# Side-chain replacements in a nanobody against ribosomal protein S9

The target was 30S ribosomal protein S9 from the Patescibacteria group.

Target sequence: MPVKKQKKETVKKYYEAVGRRKTVTARARVMLGVKKEEITVNGRAFSEYFKSKEQLAIVRSPFVKTGITEFSVTLKVMGGGLQAQAVASRHAISRALVIAQPELKTILKTVDFLTRDPRKKERKKPGLKGARRAPQWSKR

Starting nanobody, numbered sequentially rather than by an antibody scheme: EVQLVESGGGLVQAGGSLRLSCAASGSNVRFKGAGWYRQAPGKQRVVVASIDDDGEAYYSNSVKGRFTISRDNAKNTVYLQMNSLKPEDTAVYYCWLLKNKDDRYWGQGTQVTVSS

A model of the two together, with the target as the first chain:
């Protein structure tokens, strides 16, 4: 019965990357293949560190989009407010996942999780008239 | 609506080869990415190969050098050529297709069994 399960060797397999949002820096250390879905942020449980459902979803989204359910992540975040920290953490986790599993790049690239500032090109619409694309001509 | 149909699975001896196909039917779509994941009994699904709209292919370390992903845009079909198969490759293989960042499709899967 005691199949030769690895008990110790997996401890060396974390993948580290840094993510950024505005002045915020997040460092993620991601371990894959562990049965426990656990995220810690600055030594605290991630659900106690990030308060809003939106922020929790942002941090988890790289795992949701890639379908990975066996992971452990340690995040160290610095600077800014909680929203920017969640986005920087998403960036860091996504970059670490590509290092660990290059095959995930297509997915993470498509959802724009690999760019440092995915909102950089999006400005407040400084004068876009509402008639750019009439919603009703969706020709359904 | 896009429907995906996988084919090409089966039973093969270690060291053998199989070619999986994934055809998108009823599609007018140009997809941003496509790929394959597999699920062995009792394990999570893992992506094994992907190909983007630029034709860049990415592979997991466990299959790199043995598997080749390709696409035929005229037929809306994605292929996975699997060579030097090992018993560890035994799994249900699912193709997936990313039409855009919000639209992802996958098929019902095809069983690949590699015997010693």
């Amino acid at each position: 019965m005691p199949v030769k399960k690895q008990k110790k060797e997996t401890v060396k397999k974390y993948y580290e990357a840094v993510g950024r949002r505005k002045t915020v820096t997040a460092r993620a250390r991601v371990m894959l293949g562990v049965k426990k879905e656990e995220i810690t942020v600055n030594g605290r449980a991630f659900s106690e560190y990030f308060k809003s459902k939106e922020q929790l979803a942002i941090v988890r989204s790289p795992f949701v989009k890639t379908g990975i359910t066996e992971f452990s992540v340690t995040l160290k975040v610095m600077g800014g407010g909680l929203q920017a920290q969640a986005v920087a953490s998403r960036h860091a986790i996504s970059r670490a996942l590509v290092i660990a599993q290059p095959e995930l790049k297509t997915i993470l690239k498509t959802v724009d999780f690999l760019t440092r500032d995915p909102r950089k090109k999006e400005r407040k619409k400084p004068g876009l008239k509402g008639a750019r694309r009439a919603p009703q001509w969706s020709k359904r | 609506e896009v429907q995906l149909v996988e084919s090409g699975g089966g039973l093969v001896q270690a060291g053998g080869s199989l070619r999986l196909s994934c055809a998108a039917s009823g599609s007018n779509v140009r997809f941003k990415g496509a790929g394959w994941y597999r699920q062995a009994p009792g394990k999570q699904r893992v992506v094994v190969a992907s190909i983007d709209d630029d034709g860049e292919a990415y592979y997991s370390n466990s299959v790199k050098g043995r598997f080749t992903i390709s696409r035929d845009n005229a037929k809306n079909t994605v292929y996975l050529q699997m060579n030097s198969l090992k018993p560890e490759d035994t799994a249900v293989y699912y193709c997936w297709l990313l039409k855009n960042k919000d639209d992802r499709y996958w098929g019902q899967g095809t069983q690949v069994t590699v015997s010693s």

All structures and binding outcomes here came from computation, and none was measured.

## Round 1: Ser50Gln, Tyr58His, Lys101Asp

In the starting design, the first reference, CDR2's Ser50 hydrogen-bonded to target Thr106 and the backbone of Glu103. Tyr58 lay against target Pro102, Glu103 and Lys105, while CDR3's Lys101 met target Val111.

With all three replaced, predicted affinity was far lower, and no reliable pose emerged. Glutamine may have been too long for serine's hydrogen bonds, but the smaller ring at 58 or the charge reversal at 101 could also have been responsible.

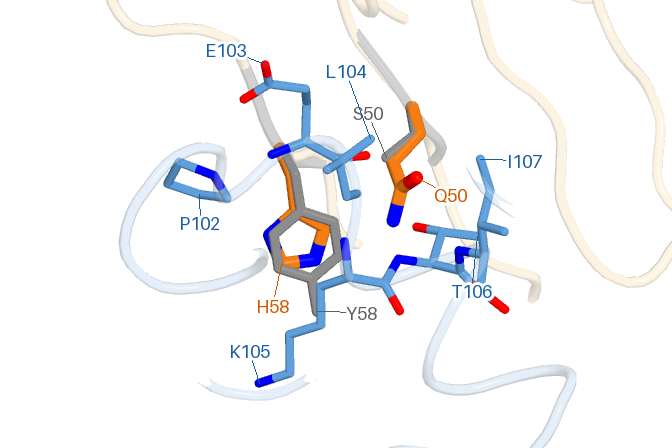
Tyr58His and Ser50Gln overlaid on the earlier pose near target Pro102 to Ile107, with old side chains gray, new ones orange and target residues blue. The close-ups each come from a single predicted structure, whose polar contacts are dashed; some don't hold up in repeat predictions, and the text doesn't count them.

## Round 2: Leu98Met, Asn100Ser

Both replacements fell in CDR3, where Leu98 rested against target Thr106, Ile107 and Thr110, and Asn100 grazed Thr110.

Predicted affinity was far higher, and the variant became the reference. Met98 kept Ile107 and Thr110, while Ser100 still only brushed Thr110. Flexible methionine may have fitted these branched side chains better, though no added contact explained the gain and neither replacement was tested alone.

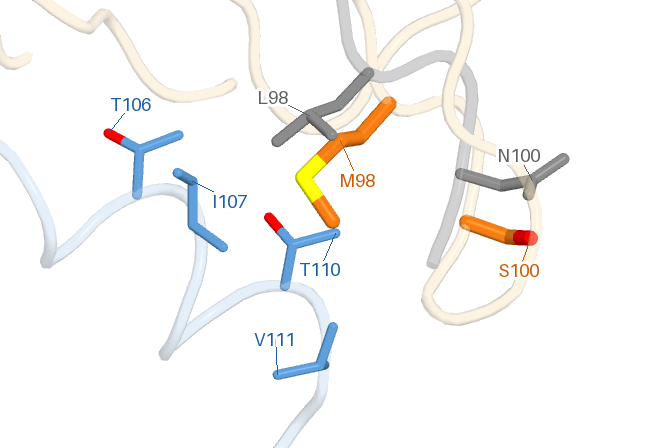
Leu98Met and Asn100Ser beside target Thr106, Ile107, Thr110 and Val111.

## Round 3: Ile51Leu

Ile51, in CDR2, made only marginal contact with target Thr106.

Leucine gave higher predicted affinity and was carried forward. Its contact was just as faint, so the effect was probably indirect. Moving the side-chain branch away from the backbone might have helped position the neighboring Ser50 and Asp52.

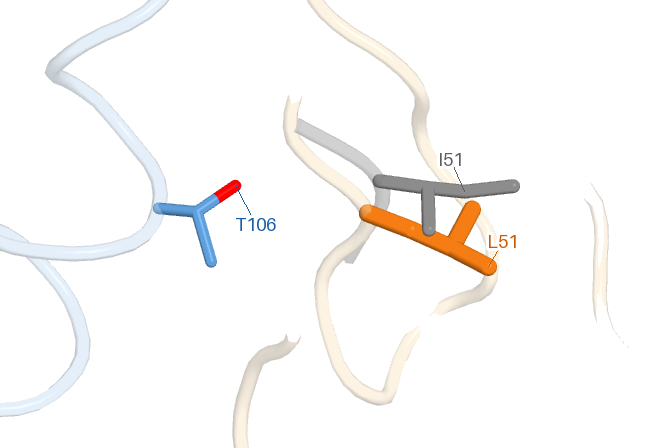
Ile51Leu near target Thr106.

## Round 4: Asp52Gln, Lys101Leu

The nanobody's Asp52 touched target Thr106 and formed a salt bridge with Lys109. Its Lys101 lay against target Val111.

Predicted affinity came out far lower, without a dependable pose, so the reference stood. Glutamine could not supply a salt bridge, and leucine lacked lysine's reach and charge, but their effects could not be separated.

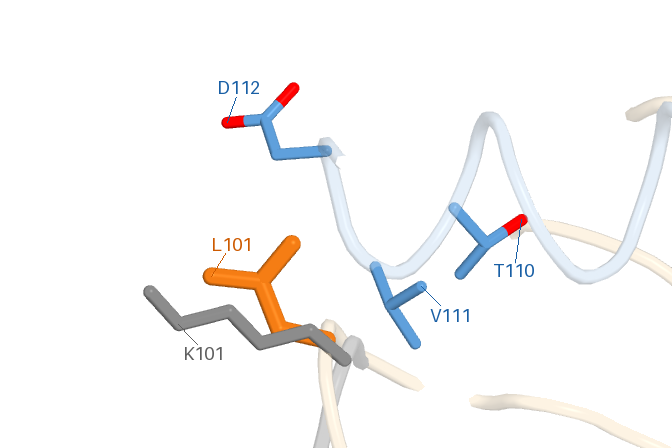
Lys101Leu beside target Thr110, Val111 and Asp112.

## Round 5: Arg30Ser, Trp96Arg

Arg30, in CDR1, had no lasting contact with the target. Trp96, at the base of CDR3, covered target Thr106 and Ile107.

The pair was dropped, as predicted affinity was far lower and the complex could not be modelled with confidence. Losing the ring may have been costly in this setting, with Arg104 still nearby, or Arg30 may have mattered indirectly.

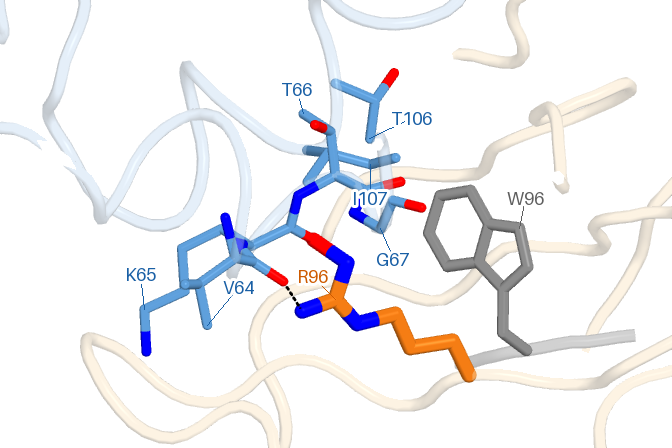
Trp96Arg near target Lys65, Thr106 and Ile107.

## Round 6: Tyr59Asp, Trp96Arg, Arg104Met

Trp96Arg was tried with different partners. CDR2's Tyr59 skimmed target Glu103, and CDR3's Arg104 hydrogen-bonded to the backbone of target Lys65.

This combination had higher predicted affinity and became the reference. The pose shifted, and Met104 settled against target Ile107 and Thr110, while Arg96 only grazed Lys65 and Ile107 and Asp59 stayed marginal. Met98 gained target Thr106, and framework Val47 lost target Leu104.

Met104 plausibly made up for the tryptophan's nonpolar contact. Removing Arg104 also avoided having two arginines near target Lys65, which might explain the contrast with round 5, though no replacement was isolated.

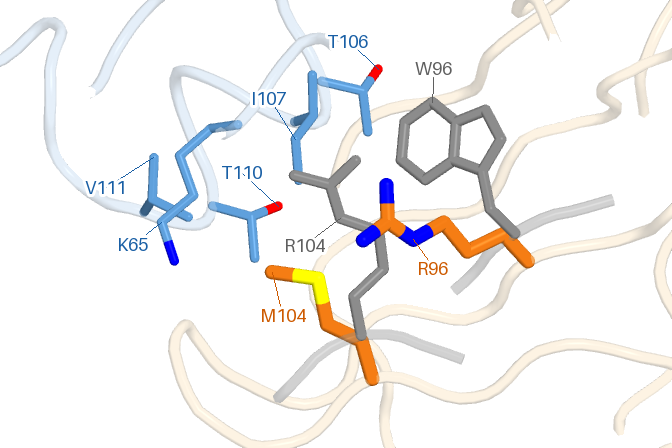
Arg104Met and Trp96Arg beside target Lys65, Thr106, Ile107 and Thr110.

## Round 7: Asp54Arg, Ser100Asn

CDR2's Asp54 formed a salt bridge with target Lys109. Ser100, here returned to its original asparagine, lightly touched target Thr110.

Predicted affinity was lower, and neither was kept. Arg54 put a positive charge near Lys109, and the nanobody's Asp52 lost contact with target Thr106. Repulsion was the likelier cause, since position 100's contact was unchanged.

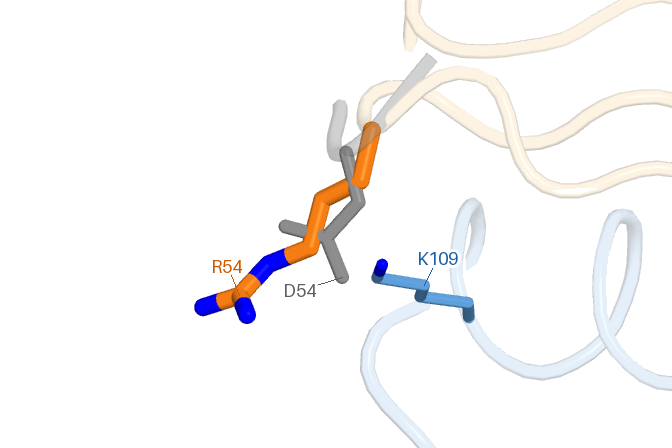
Asp54Arg beside target Lys109.

## Round 8: Asp53Ile, Asp59His

In the reference, CDR2's Asp53 also paired with target Lys109, whereas Asp59 only brushed target Glu103.

The reference held, because the variant's predicted affinity was lower. Ile53 made no persistent contact, His59 remained peripheral, and Asp52 again came away from target Thr106. The missing salt bridge may have contributed, but so may the replacement at 59.

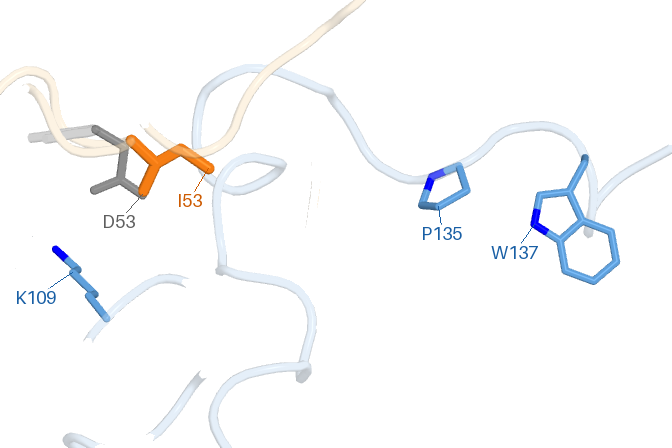
Asp53Ile with target Lys109, Pro135 and Trp137.

## Round 9: Lys32Asn, Leu51Ile, Met98Leu

Two reversions accompanied a CDR1 replacement. Lys32 had grazed target Thr110 and Asp112, Leu51 had grazed Thr106, and Met98 had lain across Thr106, Ile107 and Thr110.

Together they gave lower predicted affinity and were discarded. Asn32 had no stable contact, and Ile51 and Leu98 touched the same residues as before, but Met104 lost target Thr110. The result agreed with rounds 2 and 3, hinting that exact side-chain shape mattered, although Lys32Asn could have shared the blame.

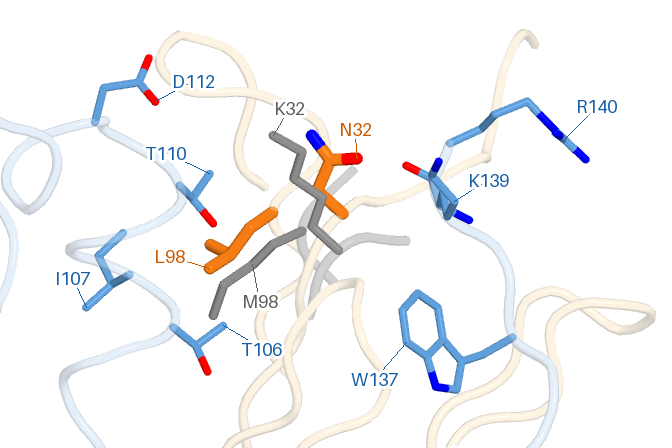
Met98Leu and Lys32Asn with target Thr106, Ile107, Thr110 and Asp112.

## Round 10: Ser50Glu

The nanobody's Ser50 sat against target Thr106, hydrogen-bonding to it and to the backbone of Glu103.

This single replacement left predicted affinity far lower, with no trustworthy pose, and was rejected. Glutamate was longer, could not donate serine's hydrogen bond, and would have brought negative charge toward Glu103. Alongside the glutamine in round 1, this suggested a tight site suited to a small hydroxyl side chain.

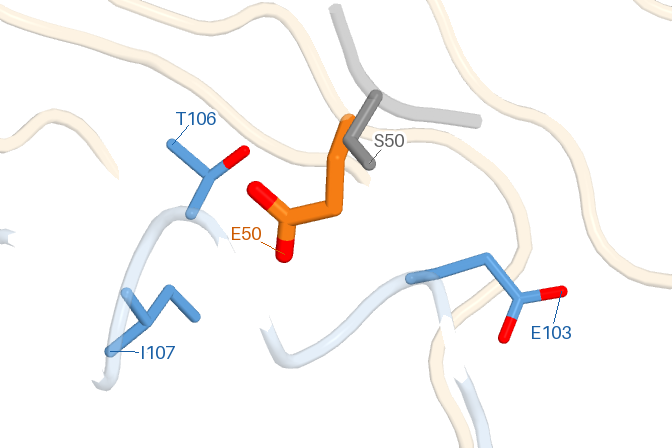
Ser50Glu near target Glu103, Thr106 and Ile107.

## Round 11: Lys101Arg

This replacement preserved the charge of CDR3's Lys101, which rested against target Val111.

Predicted affinity was lower, so lysine stayed. Arg101 kept the Val111 contact, added a hydrogen bond to its backbone and formed a salt bridge with target Asp112, but it also approached target Arg90. That repulsion, or the cost of stripping water from the charged groups, may have outweighed the new bonds.

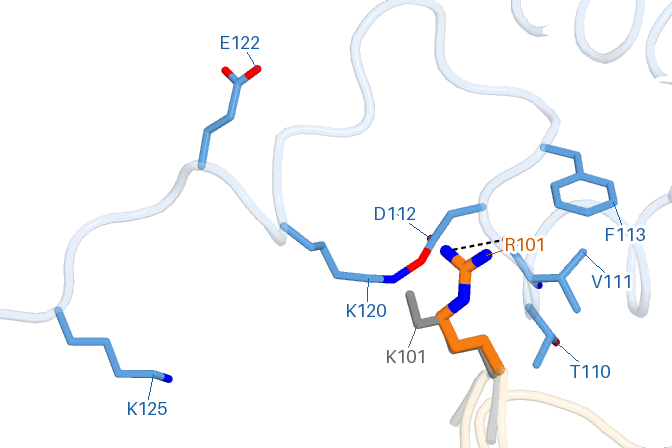
Lys101Arg beside target Thr110, Val111 and Asp112.

## Round 12: Leu51Phe

Leu51 of the nanobody had only a glancing contact with target Thr106.

With phenylalanine, predicted affinity was lower, and leucine was retained. The ring made the same faint contact, so the interface offered no explanation. Its bulk may have disturbed the packing beneath CDR2.

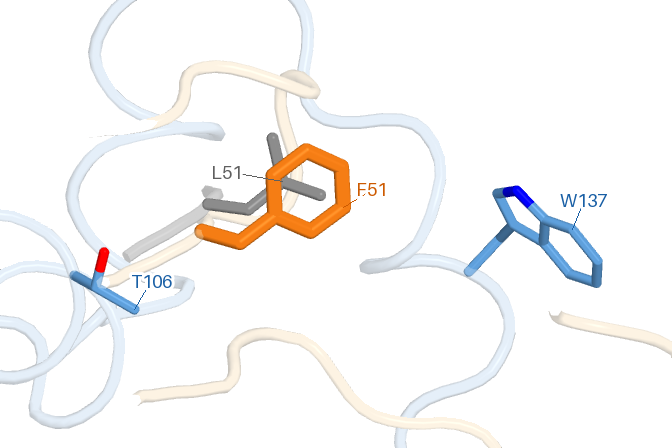
Leu51Phe with target Thr106 and Trp137.

## Round 13: Asp53Tyr, Asp59Tyr, Lys101Asp

On the nanobody, Asp53 bridged to target Lys109, Asp59 skimmed Glu103, and Lys101 contacted Val111.

Far lower predicted affinity and an uncertain pose left the reference unchanged. Lys101Asp was a reasonable suspect, as it also appeared in round 1 and would have put a short acid near target Asp112, but it was never tested alone.

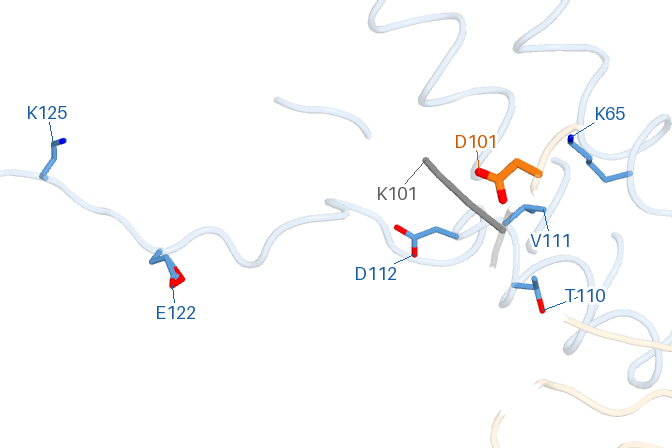
Lys101Asp near target Thr110, Val111 and Asp112.

## Round 14: Asp52Pro, Gly55Arg, Ser100Leu

The nanobody's Asp52 engaged target Thr106 and Lys109, Gly55 had no consistent target contact, and Ser100 brushed Thr110.

Predicted affinity was far lower, no convincing pose was found, and the set was discarded. Introducing rigid proline while removing flexible glycine could have distorted the CDR2 turn that presented the aspartates. Leu100's part was unclear.

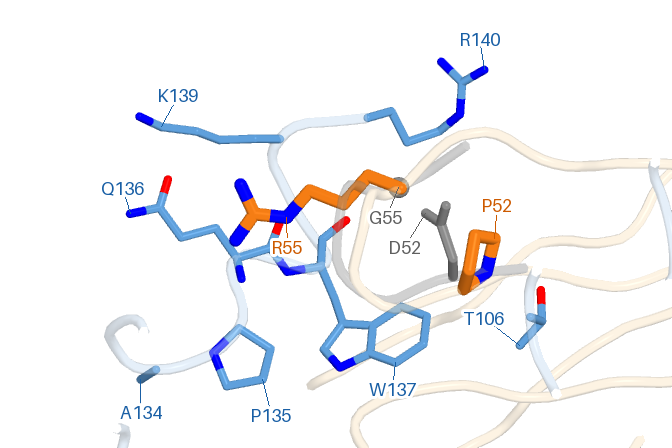
Asp52Pro and Gly55Arg overlaid on the earlier pose, with target Thr106, Pro135 and Trp137.

## Round 15: Gly33Ala, Asp59Tyr, Met98Ala

CDR1's Gly33 lay just within reach of target Thr106 and Thr110, and Asp59 of Glu103. Met98 spanned target Thr106, Ile107 and Thr110.

The variant had far lower predicted affinity and was set aside. Ala98 managed only a light touch on Thr110, while Ala33 and Tyr59 stayed marginal. Val47 regained target Leu104 and Arg96 hydrogen-bonded to the backbone of target Lys65, but these gains did not compensate. Lost nonpolar contact at 98 was the most plausible cause.

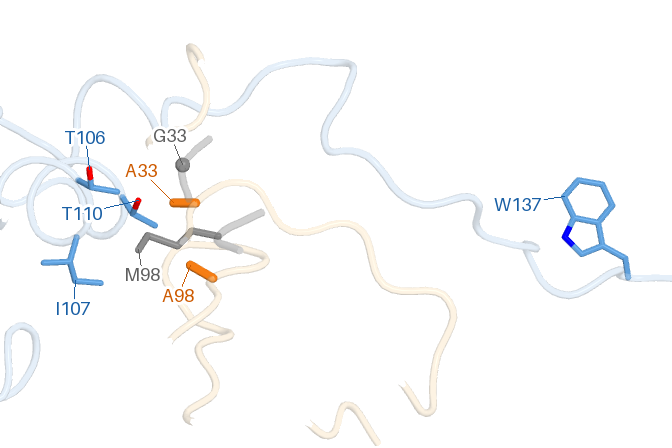
Met98Ala and Gly33Ala beside target Thr106, Ile107 and Thr110.

## Round 16: Asp52Tyr, Asp53Tyr

Both CDR2 aspartates formed salt bridges with target Lys109, and Asp52 also touched Thr106.

Predicted affinity was essentially unchanged, and the reference was kept. Tyr52 lay across target Thr106, Lys109 and Thr110, while Tyr53 found no regular partner. The ring's broader contact may have offset the two lost bridges, with Asp54 still available to Lys109. Neither aspartate was therefore indispensable.

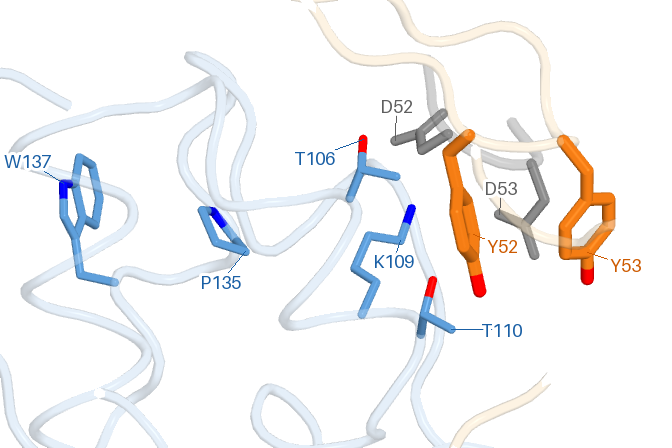
Asp52Tyr and Asp53Tyr near target Thr106, Lys109 and Thr110.

## The resulting design

The best design came from round 6 and carried Ile51Leu, Tyr59Asp, Trp96Arg, Leu98Met, Asn100Ser and Arg104Met. Its interface was modelled with confidence, and its predicted affinity was far higher than the starting design's.

Final sequence: EVQLVESGGGLVQAGGSLRLSCAASGSNVRFKGAGWYRQAPGKQRVVVASLDDDGEAYDSNSVKGRFTISRDNAKNTVYLQMNSLKPEDTAVYYCRLMKSKDDMYWGQGTQVTVSS

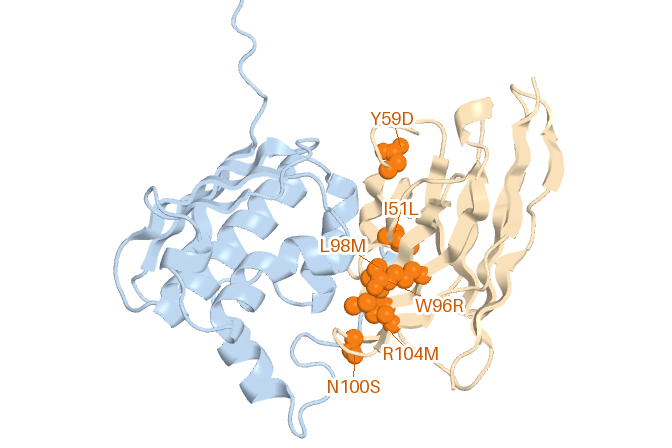
The whole final complex, with the target pale blue, the nanobody pale orange and the replaced side chains as orange spheres.

## What this target wants from a binder

The predictions favored a binder lying along the target helix from Pro102 to Val111. Target Thr106, Ile107 and Thr110 suited long, flexible nonpolar side chains, supplied by binder Met98 and Met104. Binder position 50 called for a small hydroxyl to reach target Thr106 and the Glu103 backbone. Binder Val47, Tyr58 and Ser60 flanked Glu103, though none was tested alone.

Target Lys109 was well served by aspartates at binder positions 52 to 54, although tyrosines at 52 and 53 together did about as well. The predictions also preferred Lys101 against target Val111, and leucine over isoleucine or phenylalanine at binder position 51.

They argued against a long side chain at 50 and against arginine at 101, despite its extra bonds. Less directly, from combined replacements, they discouraged alanine at 98, an acid at 101, positive charge facing target Lys109, and stiffening the CDR2 turn.